# Tuning a minibinder against dihydrofolate reductase

The target was dihydrofolate reductase: MTRIGLVWAEAHGGVIGAGGTMPWHVPEDLAHFKEVTLGAPVLMGRRTWESLPERFRPLPGRDNIVITRQPGWSAEGTRTAGSITDALEGLDEAWVIGGGEIFREVIGDAERLEVTELDLDVPGDAFAPSREGFRLVSQGEWQTSRTGIRFRFLGYQR

The starting minibinder: MTILEEMKRFLRRNPDDASALLQAASTLYLRARRAAEDSDDDDDDDHRHRYREAESLYRDAVAAVVEVSIERSGDPDSAWRPAYQ

Folding the sequences together gives this model.
Amino acid sequence: MTRIGLVWAEAHGGVIGAGGTMPWHVPEDLAHFKEVTLGAPVLMGRRTWESLPERFRPLPGRDNIVITRQPGWSAEGTRTAGSITDALEGLDEAWVIGGGEIFREVIGDAERLEVTELDLDVPGDAFAPSREGFRLVSQGEWQTSRTGIRFRFLGYQR
Amino acid sequence: MTILEEMKRFLRRNPDDASALLQAASTLYLRARRAAEDSDDDDDDDHRHRYREAESLYRDAVAAVVEVSIERSGDPDSAWRPAYQ
């Protein structure tokens, strides 16, 4: 069976995005995201793919898998899957990187969460899933980004 | 010239104020959104205009923070992550 992890960053209230962007910039979190996912397949929804700047499409060093029901959709450097089940076929491991709907659909089968908490109040239209059922196994100390935003890394398992 | 350009200039001179700028713009946007949501009658034109202005300022603040932070990161191509959905 595939070992599934979810990785996201959230502001207060579980906000993970607004209008197709992250309403913050925390370079330390970007580096952490790369460290967590590098060398593994990454699963994402179509809008999440489209939120990446062109120079990061596909994300380097990772098999990029885009989940969409849109007929005929494709993108250079990706594998397209019609469902999460299809996306996971043949994989030993996978990191799900967004968005909120994909997170909620897959989290019941996930064994690991990597969450960056931001001490920031911002409005958004995309939200993190509930972490119910997971046990916190690592908690980094609060740090201040060079952008002035406070953050910490949390690891969960079940 | 534009509000976005003014915000970027401010952040270049005041790099530690990114969080404060986002919080101020977020506060304005949240207040305007609540006012628009609470207005369920014919008085929605004023609240809708204020909501659109607040949303525009918030989007400008986000863009300014992101763009200036990339300029300061030293290697803007090294890492990125998606946020939408």

All structures and binding changes described here were computed, and none was measured in an experiment.

## The binder's tail and its anchoring residues

The first step, R59Y/P76W/R81Y, left predicted affinity about the same. Binder R81 had formed a salt bridge with target D29 and a hydrogen bond to the target's V7 backbone. Tyrosine lost both but still lay against target M22, L30 and F33. Binder Y59 settled against target A18 and G19, while W76 found no lasting partner.

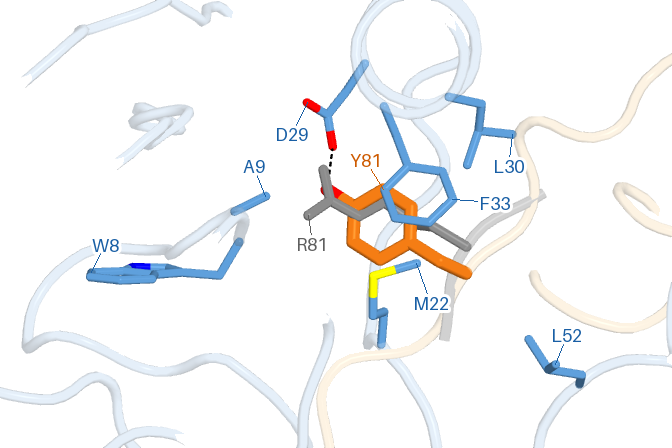
R81Y with target W8, M22, D29, L30 and F33, showing the old side chain in gray, the new in orange and target residues in blue. Throughout, dashed lines are the polar contacts of just the one model drawn; a bond that most other predictions lack is treated as absent in the text.

P76L made no real difference to computed binding. The proline had only grazed target R55 and F56, and leucine likewise just brushed F56.

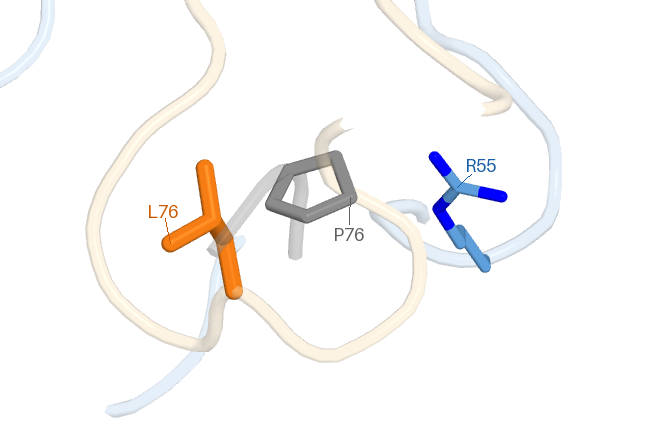
P76L beside target R55.

Q23N/L30M/R81W came out behind in the prediction. The mutations replaced binder L30, which rested on target P123, the lightly engaged Q23 and the extensively engaged R81. No reliable binding arrangement emerged, so the loss could not be traced to any one of them.

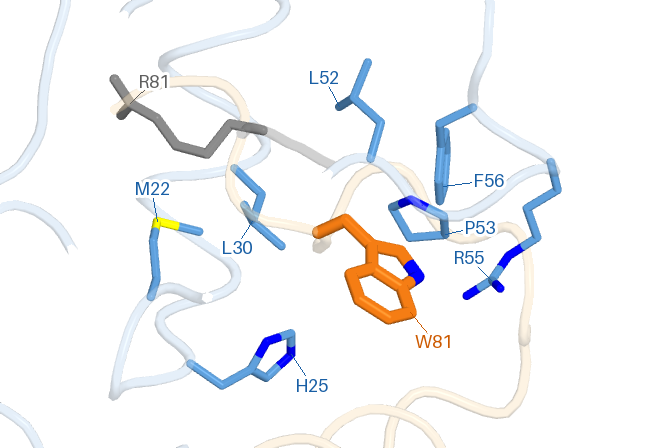
R81W, overlaid on the earlier pose, with target M22, L30, L52 and F56.

## The second helix

R33Y was predicted to impair binding. Binder R33 had only skimmed target P123 and G124, yet with tyrosine the binder could not be placed with confidence. Such faint contacts did not explain the loss.

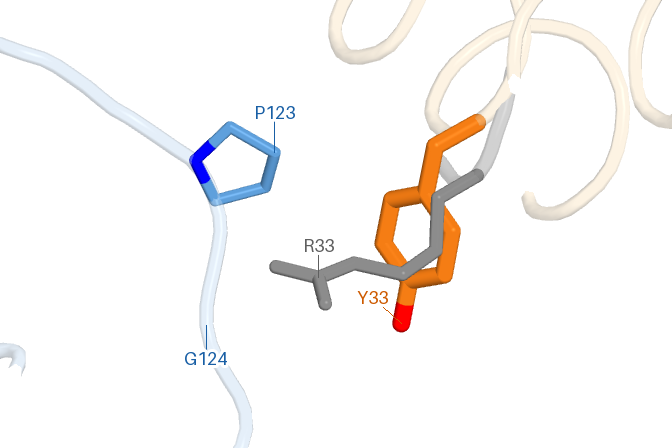
R33Y near target P123 and G124.

With Q23I, predicted affinity rose sharply, and this variant became the working design. Glutamine had hardly reached target L120 and D121, whereas isoleucine nestled against target L120 and V122. A branched hydrocarbon probably suited this nonpolar patch better than an amide, which pays a price for leaving water.

Neighboring contacts changed too. Binder D16 met target R146, and binder A18 and S19 engaged target H25, while binder S26 lost its hydrogen bond to the target's D121 backbone.

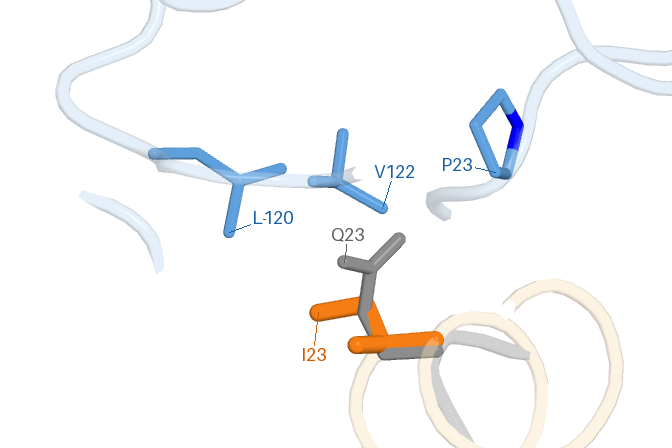
Q23I with target P23, L120 and V122, the old binder overlaid on the new pose.

## The tail and the target's pocket

Computed binding went down with D75A/R81H/P82A. Binder D75 lost its salt bridge to target K34, and histidine kept none of R81's contacts. Binder P82 had sat among target F33, T48, L52, L59 and I97, but alanine merely brushed target K34. The whole binder shifted, and the mutations' separate effects were unclear.

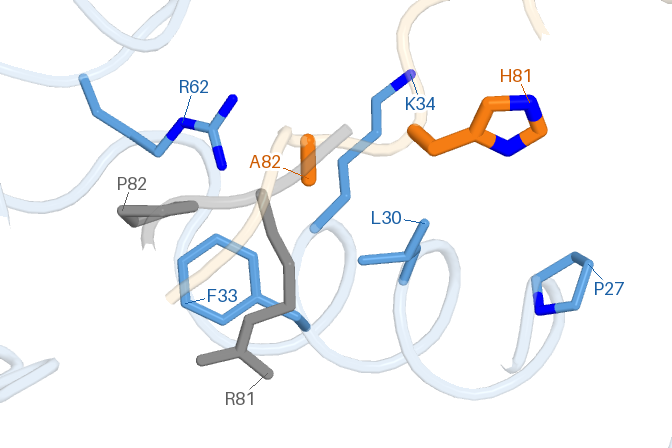
R81H/P82A with target L30, F33 and K34, the old binder overlaid on the new pose.

W80Y left the prediction essentially level and was not kept. Like tryptophan, tyrosine lay on target P53 and F56. It also reached target L52 and L59 and hydrogen-bonded to the F56 backbone, but these extra contacts brought no clear benefit.

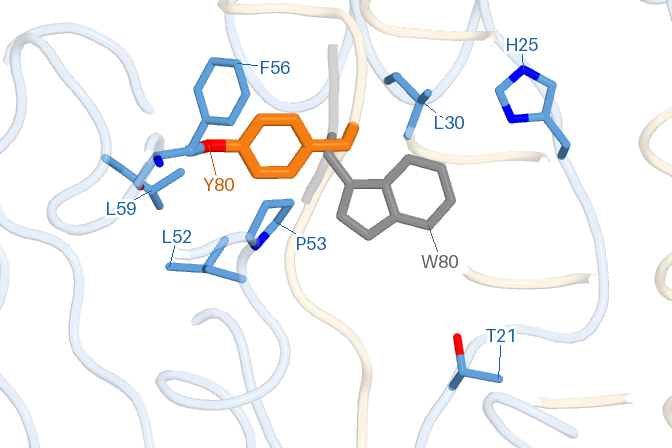
W80Y with target L52, P53, F56 and L59.

A18P/A79G/A83P fell far behind the working design in the prediction. The backbone of binder A83 had hydrogen-bonded to target T48 and S51. Proline, which has no amide hydrogen to donate, lost those bonds and lay against target I16 and M22 instead. Binder G79 gave up alanine's contact with target F56, and P18 may have strained the second helix. Any of these could have contributed.

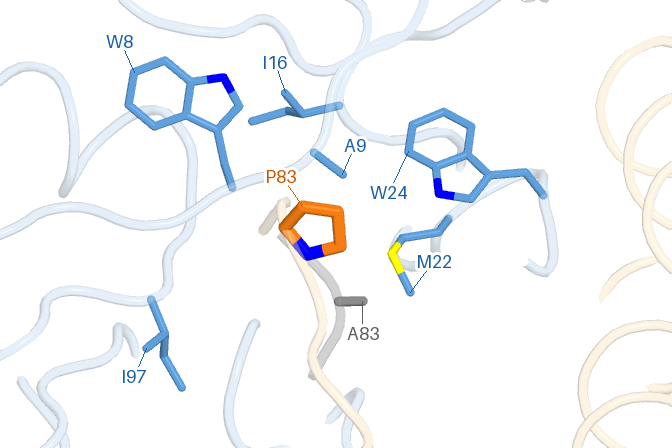
A83P with target W8, I16 and M22, the old binder overlaid on the new pose.

Predicted affinity dropped steeply with L22A/S26N/Y84F, and no dependable pose remained. Binder L22 had covered target P23, W24 and H25, a span alanine is probably too small to match. Binder Y84 had sat among target W8, I16, M22 and F103 and hydrogen-bonded to the target's A9 backbone, and phenylalanine lacks its hydroxyl. Binder S26 had been only lightly engaged. No single cause could be isolated.

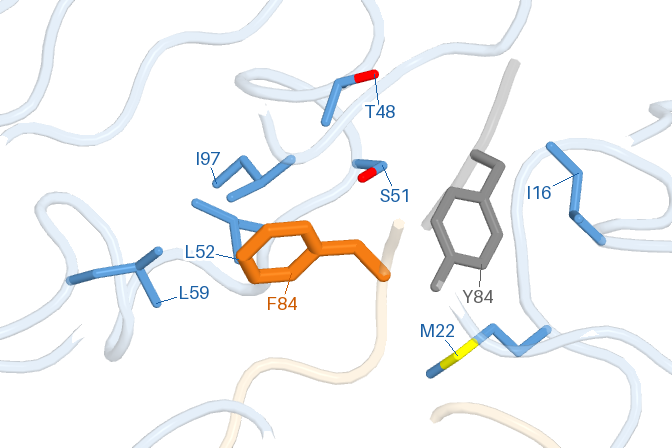
Y84F, overlaid on the earlier pose, with target I16, M22, T48 and I97.

L22R/Y84L/Q85K was also predicted to impair binding severely. Binder R22 hydrogen-bonded to the target's P23 backbone but left target W24 and H25. Leucine at 84 made only glancing contacts in the pocket, and K85 lost glutamine's contacts with target G20, R47 and G100. This step and the previous one both replaced L22 and Y84, suggesting that at least one of them mattered.

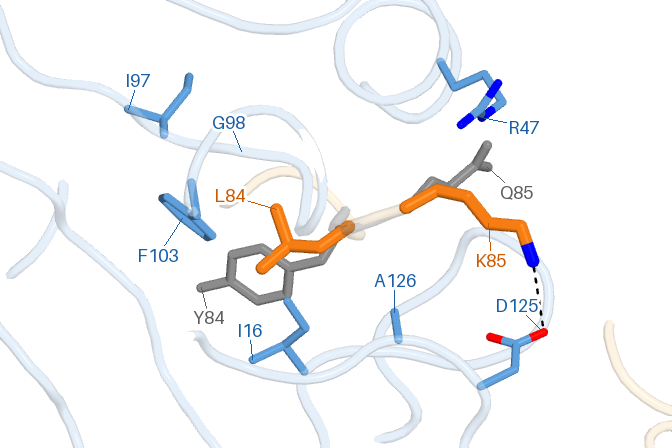
Y84L/Q85K with target I16, R47, I97 and F103.

## The third helix and adjoining tail

V62N/I70V/W80Y came out ahead in the prediction and became the working design. Binder N62 stayed on target T21, and V70 kept isoleucine's contact with target F56 but released R55. Target R55 now formed a salt bridge with binder E67, perhaps because the smaller valine left room. Binder Y80 lay on target L52, F56 and L59. Since W80Y alone had been neutral, the gain probably required one or both of the other mutations.

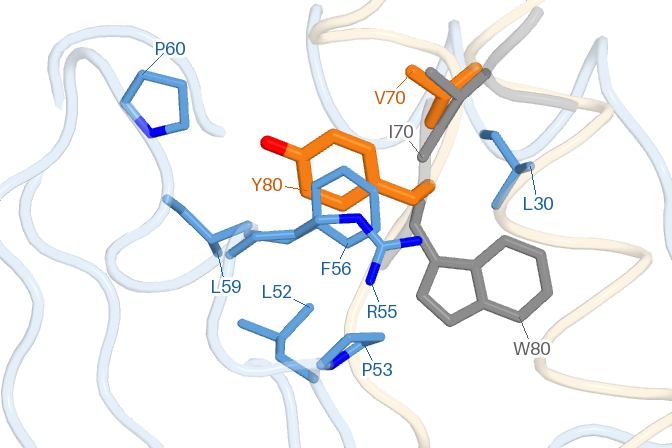
W80Y/I70V with target L52, R55, F56 and L59.

R81L lowered predicted affinity. Arginine had stretched across target M22, L30 and F33 and, in this design, hydrogen-bonded to the target's I97 backbone. Leucine retained only M22. Reach may have mattered more than charge, since the tyrosine tolerated in the first step had also contacted L30 and F33.

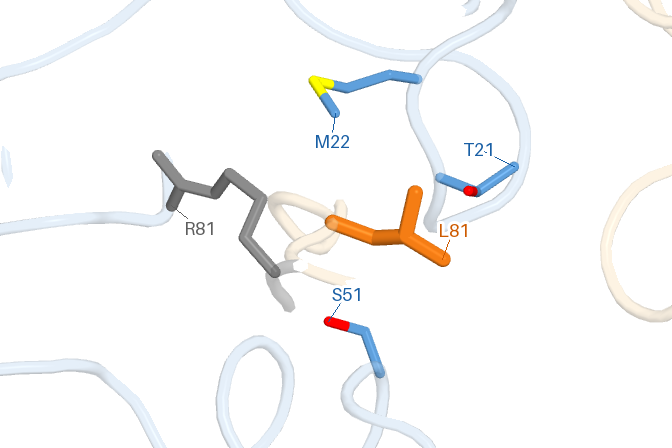
R81L with target T21, M22 and S51, the old binder overlaid on the new pose.

## Around the interface and within it

Computed binding held steady with D17E/H47A/R72L. None of these binder positions had a persistent contact with the target before or after, which probably explained their tolerance.

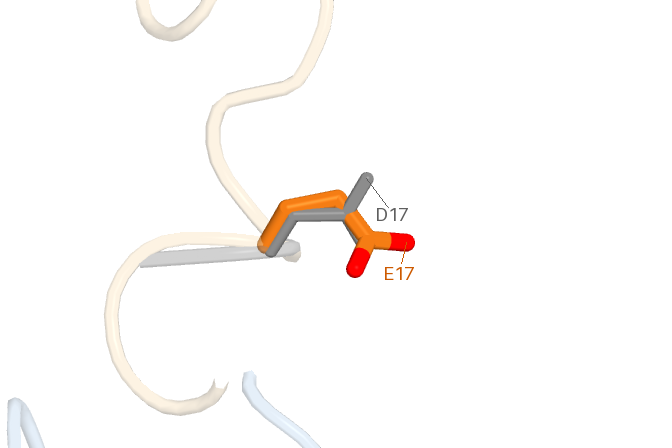
D17E, with no target residue near enough to be drawn.

P82G had little effect on predicted affinity. Proline's contacts with target F33, T48, L52, L59 and I97 vanished, and glycine only skimmed target G20 and S51. New hydrogen bonds from the third helix to target T21 and H25 may have compensated, though the contacts gave no firm explanation.

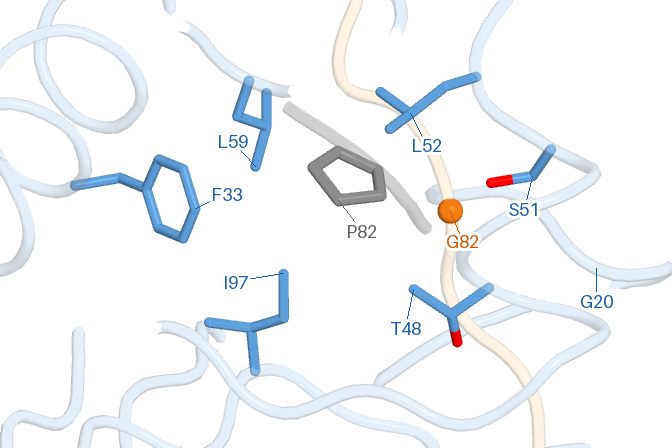
P82G with target F33, T48, L52, L59 and I97.

S19L sent computed binding far down. Binder S19 had hydrogen-bonded to target T147 and the target's H25 backbone. Leucine lay against target W24, L120 and I149 but made neither bond, and binder D16, A18 and L22 lost contacts as well. The site apparently needed a small polar group, and added bulk may have displaced the helix.

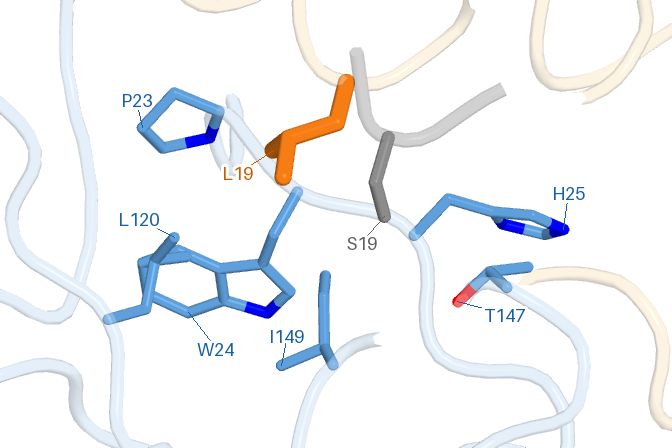
S19L with target W24, H25, L120, T147 and I149.

S78Y neither improved nor impaired predicted binding appreciably. Serine had touched target A31 and K34, while tyrosine lay on target P27 and L30, seemingly an even trade.

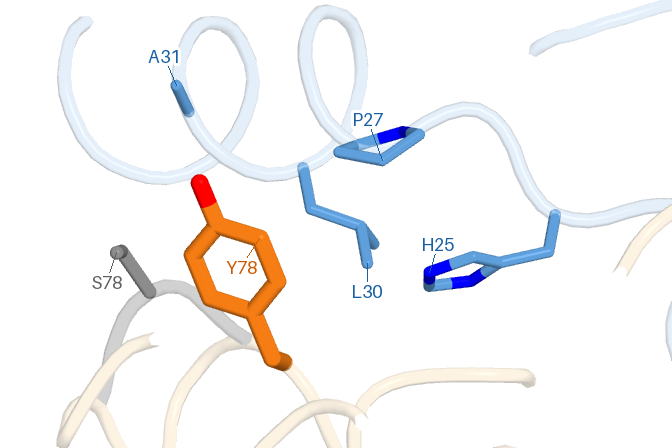
S78Y with target P27, L30 and A31, the old binder overlaid on the new pose.

## The interface as a whole

The best design carried Q23I/V62N/I70V/W80Y and came out far ahead of the start in the prediction, with a confidently modelled interface.

Its sequence: MTILEEMKRFLRRNPDDASALLIAASTLYLRARRAAEDSDDDDDDDHRHRYREAESLYRDANAAVVEVSVERSGDPDSAYRPAYQ

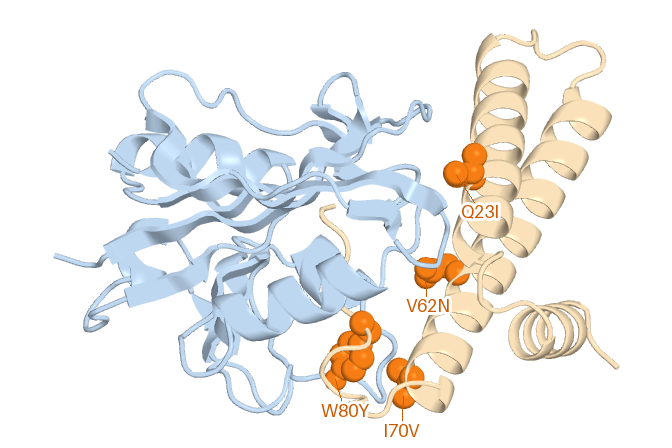
The final complex, with the target pale blue, the binder pale orange and side chains that differ from the start as orange spheres.

On the binder's second helix, the predictions favored a branched nonpolar residue at 23 against target L120 and V122, and a small hydrogen-bonding serine at 19 facing target H25 and T147. In the tail, they favored arginine over leucine at 81, reaching target L30 and F33. An aromatic residue at 80 and valine at 70 covered target F56, with N62 on target T21, although N62 and V70 were only tested in combination.

The predictions also favored keeping binder L22 on target W24 and H25, A83 with its backbone hydrogen bonds, and Y84 in the aromatic and aliphatic pocket, though this evidence came from grouped mutations. They argued against leucine at 19 or 81, tyrosine at 33 and, less certainly, proline at 18 or 83. Binder positions 76, 78 and 82 each tolerated a substitution, so a residue's contacts alone were a poor guide to its predicted importance.